Mutations in a nanobody modeled against NrdH-redoxin

Target, NrdH-redoxin from Methanomicrobiales: MGAGFIVYTLEFCPRCEILKEFLSNRQISYTIADMSSAKALTELRMNGVFVQEAPVLQSGKKFLTSKDLFTGDQVNEETVLQLC

Starting nanobody (VHH): QVQLQESGGGLVQPGGSLRLSCAASGSTFSNHLAGWYRQVPGKERELVATIDPSGDAYFADSARGRFTISRGNAKNTVYLQMNNLKPEDTAVYYCWSLKSGGRLYETWGQGTQVTVSS

Modelled complex:
Amino acid sequence: MGAGFIVYTLEFCPRCEILKEFLSNRQISYTIADMSSAKALTELRMNGVFVQEAPVLQSGKKFLTSKDLFTGDQVNEETVLQLC
Amino acid sequence: QVQLQESGGGLVQPGGSLRLSCAASGSTFSNHLAGWYRQVPGKERELVATIDPSGDAYFADSARGRFTISRGNAKNTVYLQMNNLKPEDTAVYYCWSLKSGGRLYETWGQGTQVTVSS
Repeated sequence: MGAGFIVYTLEFCPRCEILKEFLSNRQISYTIADMSSAKALTELRMNGVFVQEAPVLQSGKKFLTSKDLFTGDQVNEETVLQLC
Repeated sequence: QVQLQESGGGLVQPGGSLRLSCAASGSTFSNHLAGWYRQVPGKERELVATIDPSGDAYFADSARGRFTISRGNAKNTVYLQMNNLKPEDTAVYYCWSLKSGGRLYETWGQGTQVTVSS
């Protein structure tokens, strides 16, 4: 299985819900990680991802931050699909 | 308001051990993610270890197998036990705490110097 995404989320995160809906509507597989957990945060920081805002989208060794993923409240579709 | 104060730094020979302590003021520290970063002059701070409120710990590759992290009985203290120290471990060590509330909020201590030299 090479196509799984990890969505790093926080509580009270409207953009997280928008991203999950975007992926689900396109039948793209993903798992969820709690960005405030020791495990997830350690993984992000060890990979050079130091942002304080969710979501972060991971595919393999590539990470997209909330700023990469969104223009306003709309998902940057081309950016996400280039990770597929 | 959480305030963090490190102690336990100092000079040690290669192969030696040090135990760093981080004392927190504030009743909510026990519910926070906590950990240690270090910084060599001229370089960016790097993660050393994290520990969640339940006591589960995670480590950077450079620390794994040599360092351990734990919370004190009163949950206001976090410890970093550093064993088999190497000159490359020389840095200012910062205690760090993180809480979540729609985004991540980080609090940093003032730092304690660890010097590993023969």

The site on the target comprised the helical residues Ala38, Lys39, Leu41, Thr42, Arg45 and Met46, and the loop residues Leu10, Glu11, Phe12, Met35, Ser36, Ser37, Val51, Gln52 and Glu53. The complexes were computer models, and every binding outcome was a prediction drawn from them, not a measurement. Each design added one nanobody mutation to the baseline, the best design up to that point, and was compared with it. Numbering ran sequentially along each chain and followed no antibody scheme.

The first design changed threonine 50 to glycine in CDR2, where the threonine had hydrogen-bonded to the target's Thr42. Predicted binding was much weaker, and the model gave no reliable placement of the nanobody. Glycine has no side chain and loosens the backbone, so the mutation probably cost both a hydrogen bond to the helix and some local rigidity.

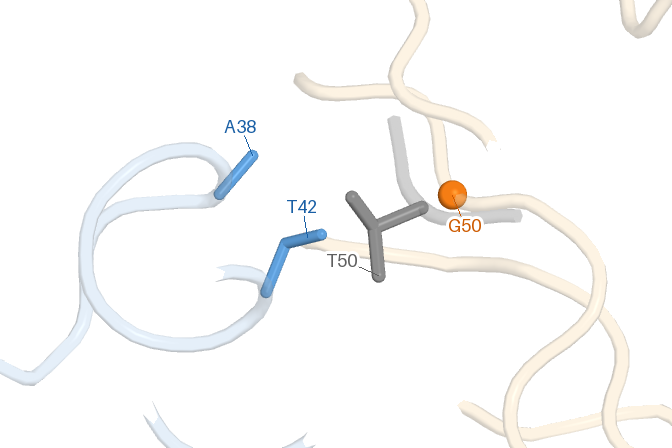
Threonine 50 to glycine beside target Ala38 and Thr42, with the old side chain in gray, the new residue in orange and target residues in blue. Only one of the repeated predictions is pictured each time, with dashes for its possible hydrogen bonds; the text follows the consensus of the predictions, so the two can differ.

In CDR3, where the original ring lay against the target's Leu41, a design changed tryptophan 96 to tyrosine. The calculation disfavored it. Tyr96 only grazed Leu41, suggesting that the smaller ring covered this hydrophobic side chain poorly. New contacts elsewhere did not compensate: the nanobody's Thr50 met Ala38, its Leu98 met Leu41, and its Arg103 formed a salt bridge with Glu53.

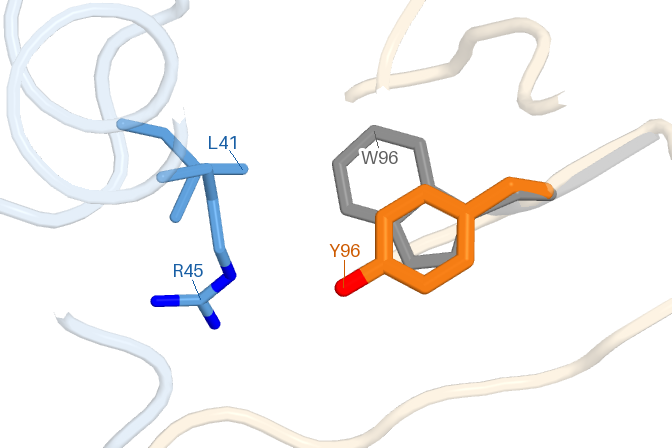
Tryptophan 96 to tyrosine, with target Leu41 and Arg45.

Leu104 of CDR3 nestled among the target's Leu10, Met35, Ser36 and Gln52, and its backbone hydrogen-bonded to that of Gln52. Changing leucine 104 to tryptophan was predicted to be highly deleterious. No dependable binding arrangement emerged, plausibly because the broad, rigid indole could not fit where the leucine had sat.

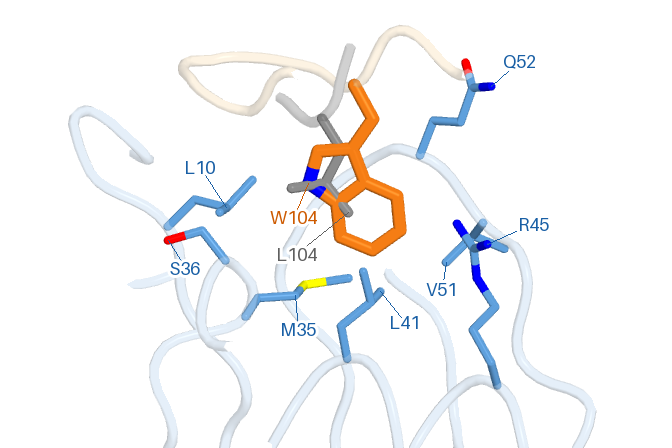
Leucine 104 to tryptophan, with target Leu10, Met35, Ser36, Leu41, Arg45, Val51 and Gln52.

The neighboring mutation, arginine 103 to lysine, replaced a side chain that rested on the target's Gln52. Predicted binding was weaker. Lys103 lay against Glu53 instead. Since the positive charge was retained, arginine's reach or its flat guanidinium group may have been what suited Gln52.

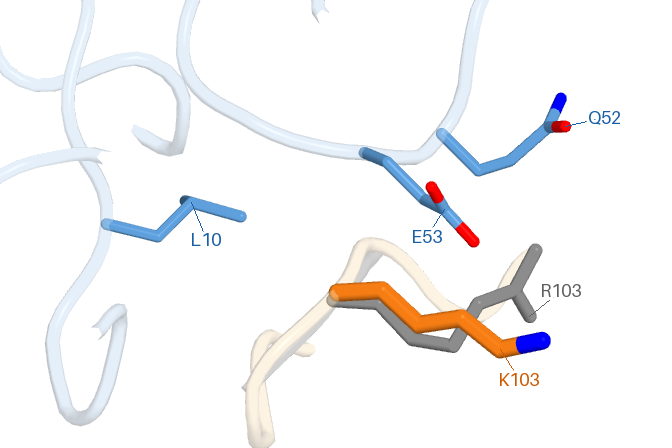
Arginine 103 to lysine, with target Leu10, Gln52 and Glu53.

Another CDR3 design changed leucine 98 to phenylalanine, at a position that touched the target's Ser36. It was strongly disfavored by the calculation, which left the nanobody's position uncertain. There was probably too little room for an aromatic ring between this part of the loop and the target.

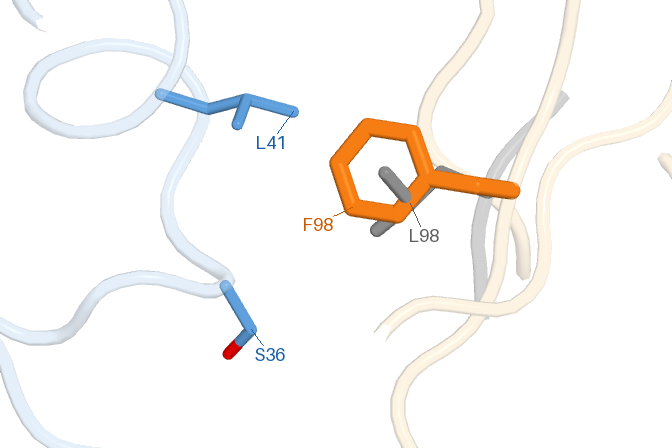
Leucine 98 to phenylalanine, with target Ser36 and Leu41.

In CDR1, Leu33 contacted the target's Ser37, Ala38 and Leu41. With the mutation of leucine 33 to phenylalanine, predicted binding became far weaker. The model could not settle on a trustworthy complex, and a likely explanation was that the ring crowded the start of the target helix.

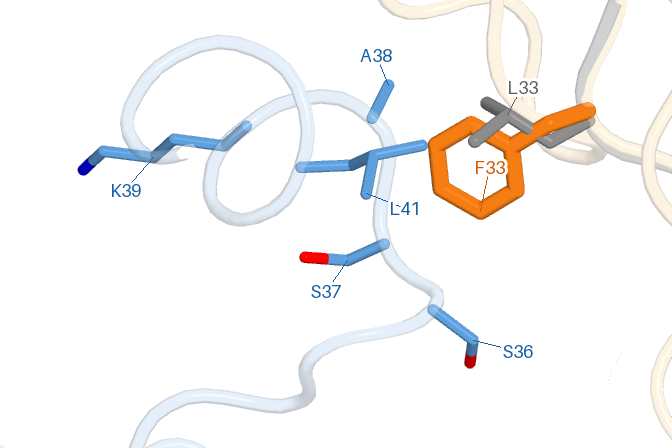
Leucine 33 to phenylalanine, overlaid on the earlier design's pose, with target Ser36, Ser37, Ala38, Lys39 and Leu41.

Gly101 in CDR3 had no consistent contact with the target. Mutating glycine 101 to tyrosine was predicted to be beneficial, and this design became the baseline. Tyr101 settled against the target's Phe12. Bringing the two rings together probably buried additional nonpolar surface and extended the interface without displacing an existing side chain.

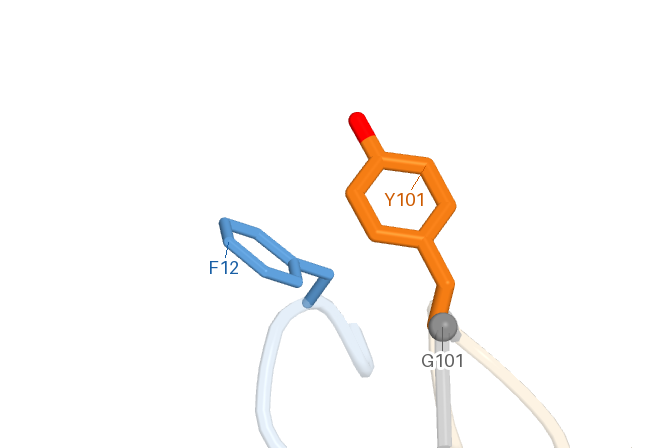
Glycine 101 to tyrosine, with target Phe12.

With Tyr101 in place, a design changed leucine 104 to phenylalanine, in the pocket lined by the target's Leu10, Met35, Ser36 and Gln52. The calculation strongly disfavored it. Phe104 kept those contacts and the backbone hydrogen bond, and also reached Leu41, while the nanobody's Leu98 lost touch with Ser36. The contacts alone did not explain so large a penalty, though the ring may have strained a space better shaped for leucine.

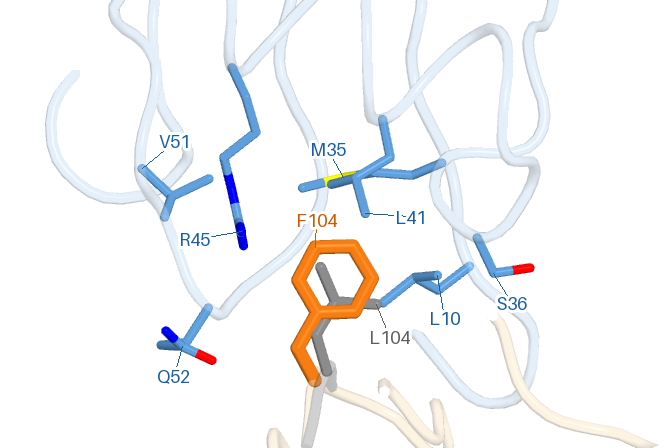
Leucine 104 to phenylalanine, with target Leu10, Met35, Ser36, Leu41, Arg45, Val51 and Gln52.

Changing arginine 103 to glutamine put a shorter, uncharged side chain where the arginine had leaned on the target's Gln52. The prediction was for weaker binding. Gln103 merely brushed Leu10, Gln52 and Glu53. It apparently lacked the reach to lie firmly on this surface, and it offered no positive charge near the acidic Glu53.

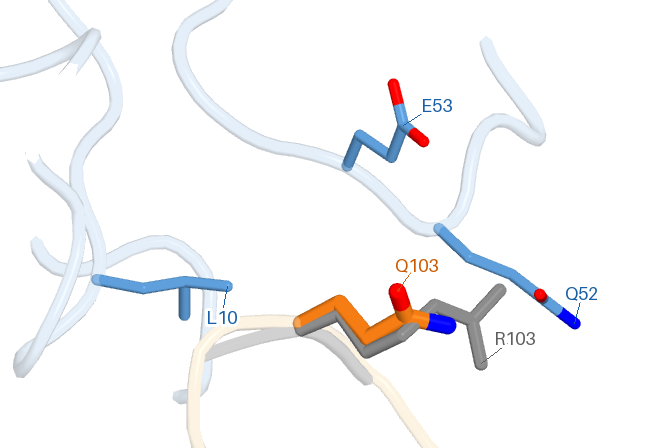
Arginine 103 to glutamine, with target Leu10, Gln52 and Glu53.

The mutation of leucine 98 to asparagine exchanged the residue touching the target's Ser36 for a polar one of similar shape. It was predicted to be deleterious. Asn98 made only faint contact with Leu41, although the nanobody's Leu104 gained packing against Leu41 and its Glu106 against Gln52. An amide without a hydrogen-bond partner was probably a poor match for these partly hydrophobic surroundings.

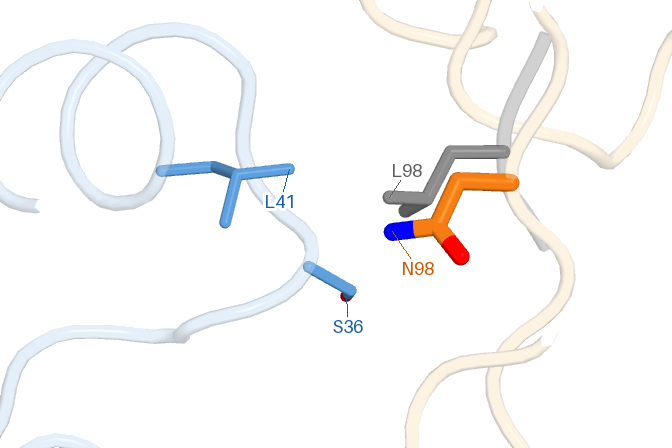
Leucine 98 to asparagine, with target Ser36 and Leu41.

A further design changed arginine 103 to tyrosine, again replacing the side chain that lay on the target's Gln52. Predicted binding was weaker than for the baseline. Tyr103 hydrogen-bonded to Gln52 and rested against both Gln52 and Glu53, so lost contact was not the explanation. Together with the lysine and glutamine results, this suggested a preference for arginine's combination of length, flat end group and charge.

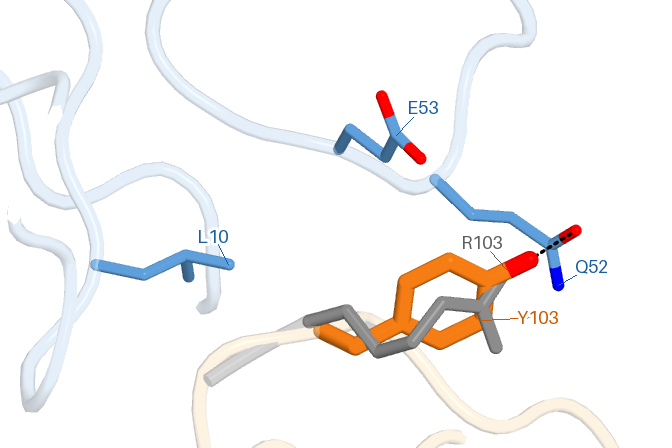
Arginine 103 to tyrosine, with target Leu10, Gln52 and Glu53.

Tyr58 of CDR2 covered Ala38, Lys39 and Thr42 on the target helix. Changing tyrosine 58 to phenylalanine was predicted to be neutral, and the baseline was kept. Phe58 covered the same residues, implying that the ring supplied the contact and the hydroxyl added little.

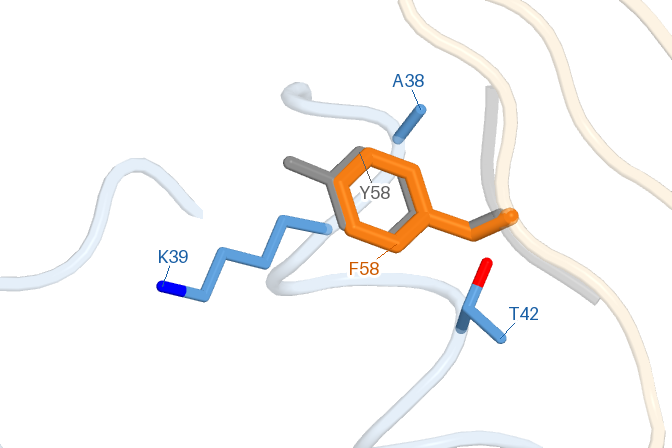
Tyrosine 58 to phenylalanine, with target Ala38, Lys39 and Thr42.

Next came leucine 98 to valine, shortening the CDR3 side chain that touched the target's Ser36. The calculation favored this design, and it became the baseline, carrying both Tyr101 and Val98. The valine sat against Leu41 instead of Ser36, and the nanobody's Leu104 now reached Leu41 too. A compact hydrophobic residue probably let the loop close around Leu41, avoiding both the bulk of phenylalanine and the polarity of asparagine.

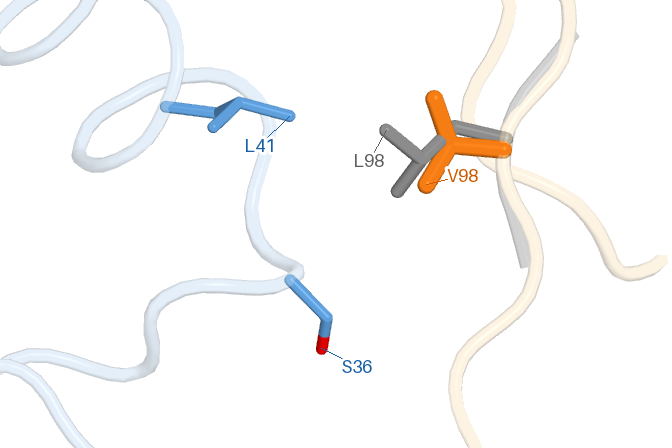
Leucine 98 to valine, with target Ser36 and Leu41.

On that baseline, leucine 33 to isoleucine altered the branching of the CDR1 residue contacting the target's Ser37, Ala38 and Leu41. Predicted binding was about the same, and the mutation was not carried forward. Ile33 kept Ser37 and Ala38 but traded Leu41 for Ser36, while the nanobody's Thr50 lost a contact it had by then made with Ala38. The position seemed to tolerate a different aliphatic shape at the same volume.

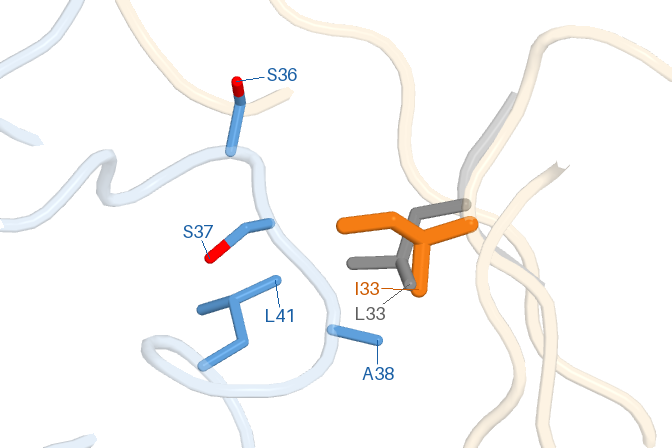
Leucine 33 to isoleucine, with target Ser36, Ser37, Ala38 and Leu41.

Asp56 in CDR2 only skimmed the target's Ala38. The calculation neither favored nor disfavored changing aspartate 56 to serine, so the aspartate stayed. Ser56 was just as marginal a neighbor of Ala38, and the negative charge appeared to matter little at this edge of the interface.

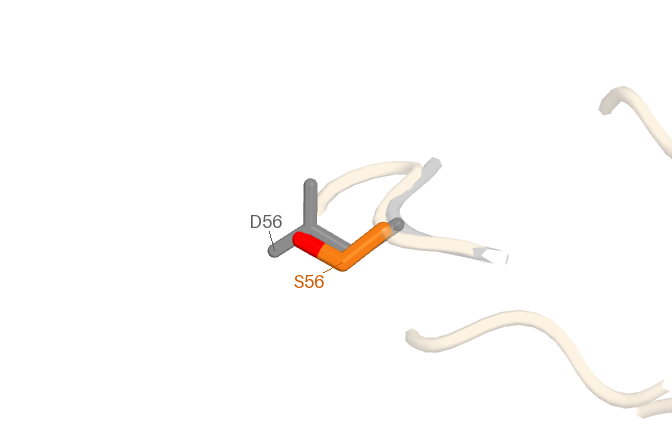
Aspartate 56 to serine, with no target residue near enough to be drawn.

In CDR1, a design changed histidine 32 to lysine, at a position with no lasting target contact. The effect was predicted to be neutral, and the baseline stood. Lys32 also failed to engage the target, which presumably left its charge with nothing to act on.

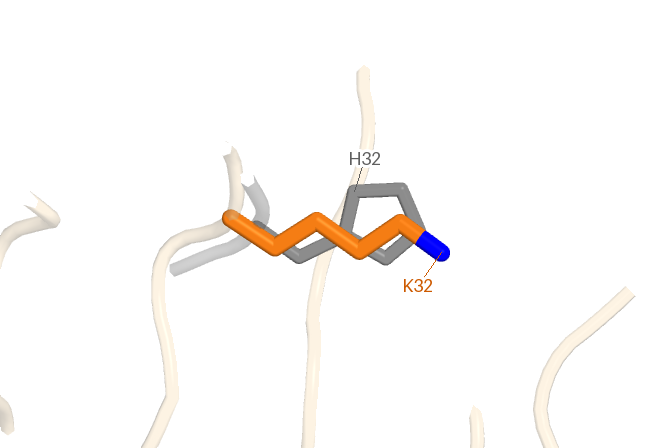
Histidine 32 to lysine, with no target residue near enough to be drawn.

The mutation of tyrosine 58 to phenylalanine, at the ring lying over the target's Ala38, Lys39 and Thr42, was repeated with Val98 present. Predicted binding was essentially unchanged, and the tyrosine was retained. Phe58 preserved the same contacts, so the hydroxyl looked dispensable in this background as well.

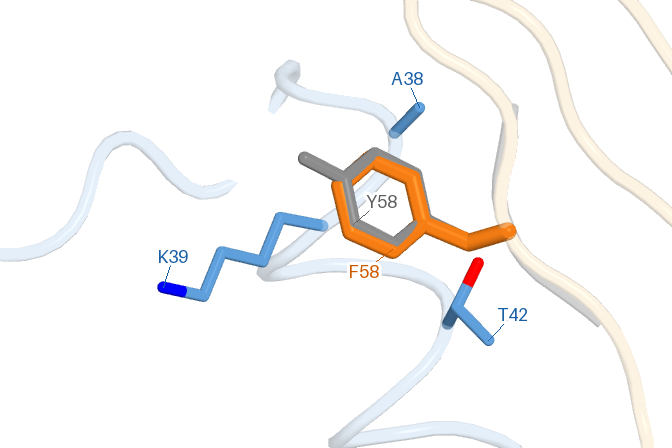
Tyrosine 58 to phenylalanine, with target Ala38, Lys39 and Thr42.

Changing leucine 104 to threonine placed a small polar residue where the leucine touched the target's Leu10, Met35, Ser36, Leu41 and Gln52. Predicted binding was far weaker. Thr104 kept the backbone hydrogen bond and added another to the backbone of Gln52, but it packed only against that residue. Elsewhere, the nanobody's Ser100 met Ser36 and its Arg103 hydrogen-bonded to Gln52, while Thr50 lost Ala38 and Glu106 lost its hydrogen bond to Gln52. The new polar contacts probably could not make up for an underfilled hydrophobic pocket.

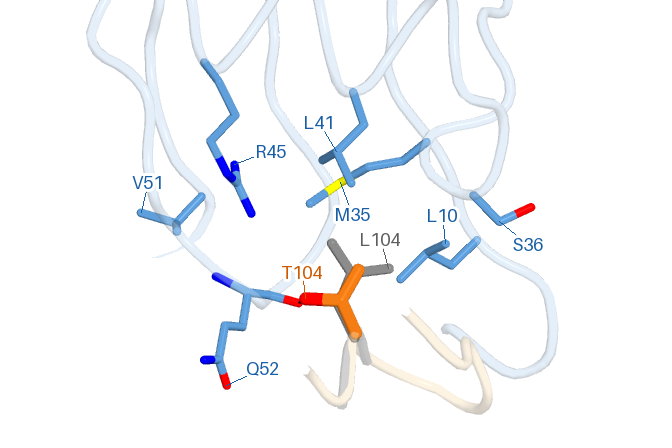
Leucine 104 to threonine, with target Leu10, Met35, Ser36, Leu41, Arg45, Val51 and Gln52.

The best design overall carried glycine 101 to tyrosine and leucine 98 to valine. Its predicted binding was much stronger than that of the starting nanobody, and its interface was modeled with confidence.

Final nanobody: QVQLQESGGGLVQPGGSLRLSCAASGSTFSNHLAGWYRQVPGKERELVATIDPSGDAYFADSARGRFTISRGNAKNTVYLQMNNLKPEDTAVYYCWSVKSYGRLYETWGQGTQVTVSS

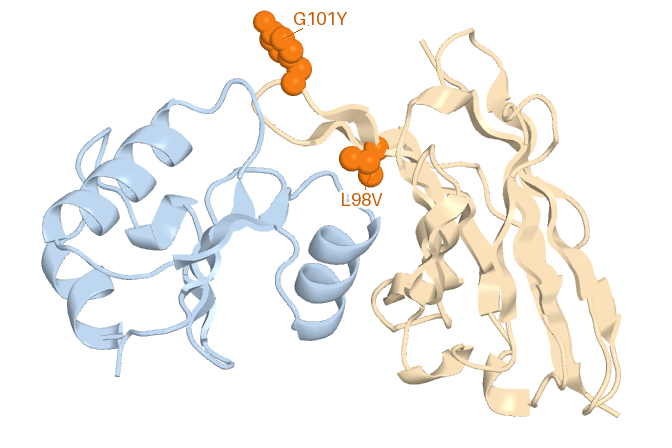
The whole final complex, with the target in pale blue, the nanobody in pale orange and the side chains that differ from the start as orange spheres.

In the final model, the nanobody's framework residues Leu47 and Ala60 touched the target's Met46, and its Asp52 hydrogen-bonded to the backbone of Ala38. In CDR3, Gly102 made a backbone hydrogen bond with the target's Glu11, and Glu106 formed a salt bridge with Arg45 and a hydrogen bond with Gln52. These nanobody positions were never mutated, so their individual importance remained untested.

Overall, the predictions favored a binder with closely fitted hydrophobic side chains around the target's Leu41: tryptophan at 96, a small valine at 98, leucine or isoleucine at 33, and leucine at 104, filling the pocket by Leu10 and Met35. They also favored tyrosine at 101 against Phe12, arginine at 103 against Gln52, and threonine at 50 as a hydrogen-bond partner for Thr42. Either tyrosine or phenylalanine served at 58, and the substitutions at the peripheral positions 32 and 56 made little difference. The changes to avoid, by these calculations, were aromatic rings at 33, 98 or 104, polar residues at 98 or 104, a smaller ring at 96, glycine at 50, and lysine, glutamine or tyrosine at 103.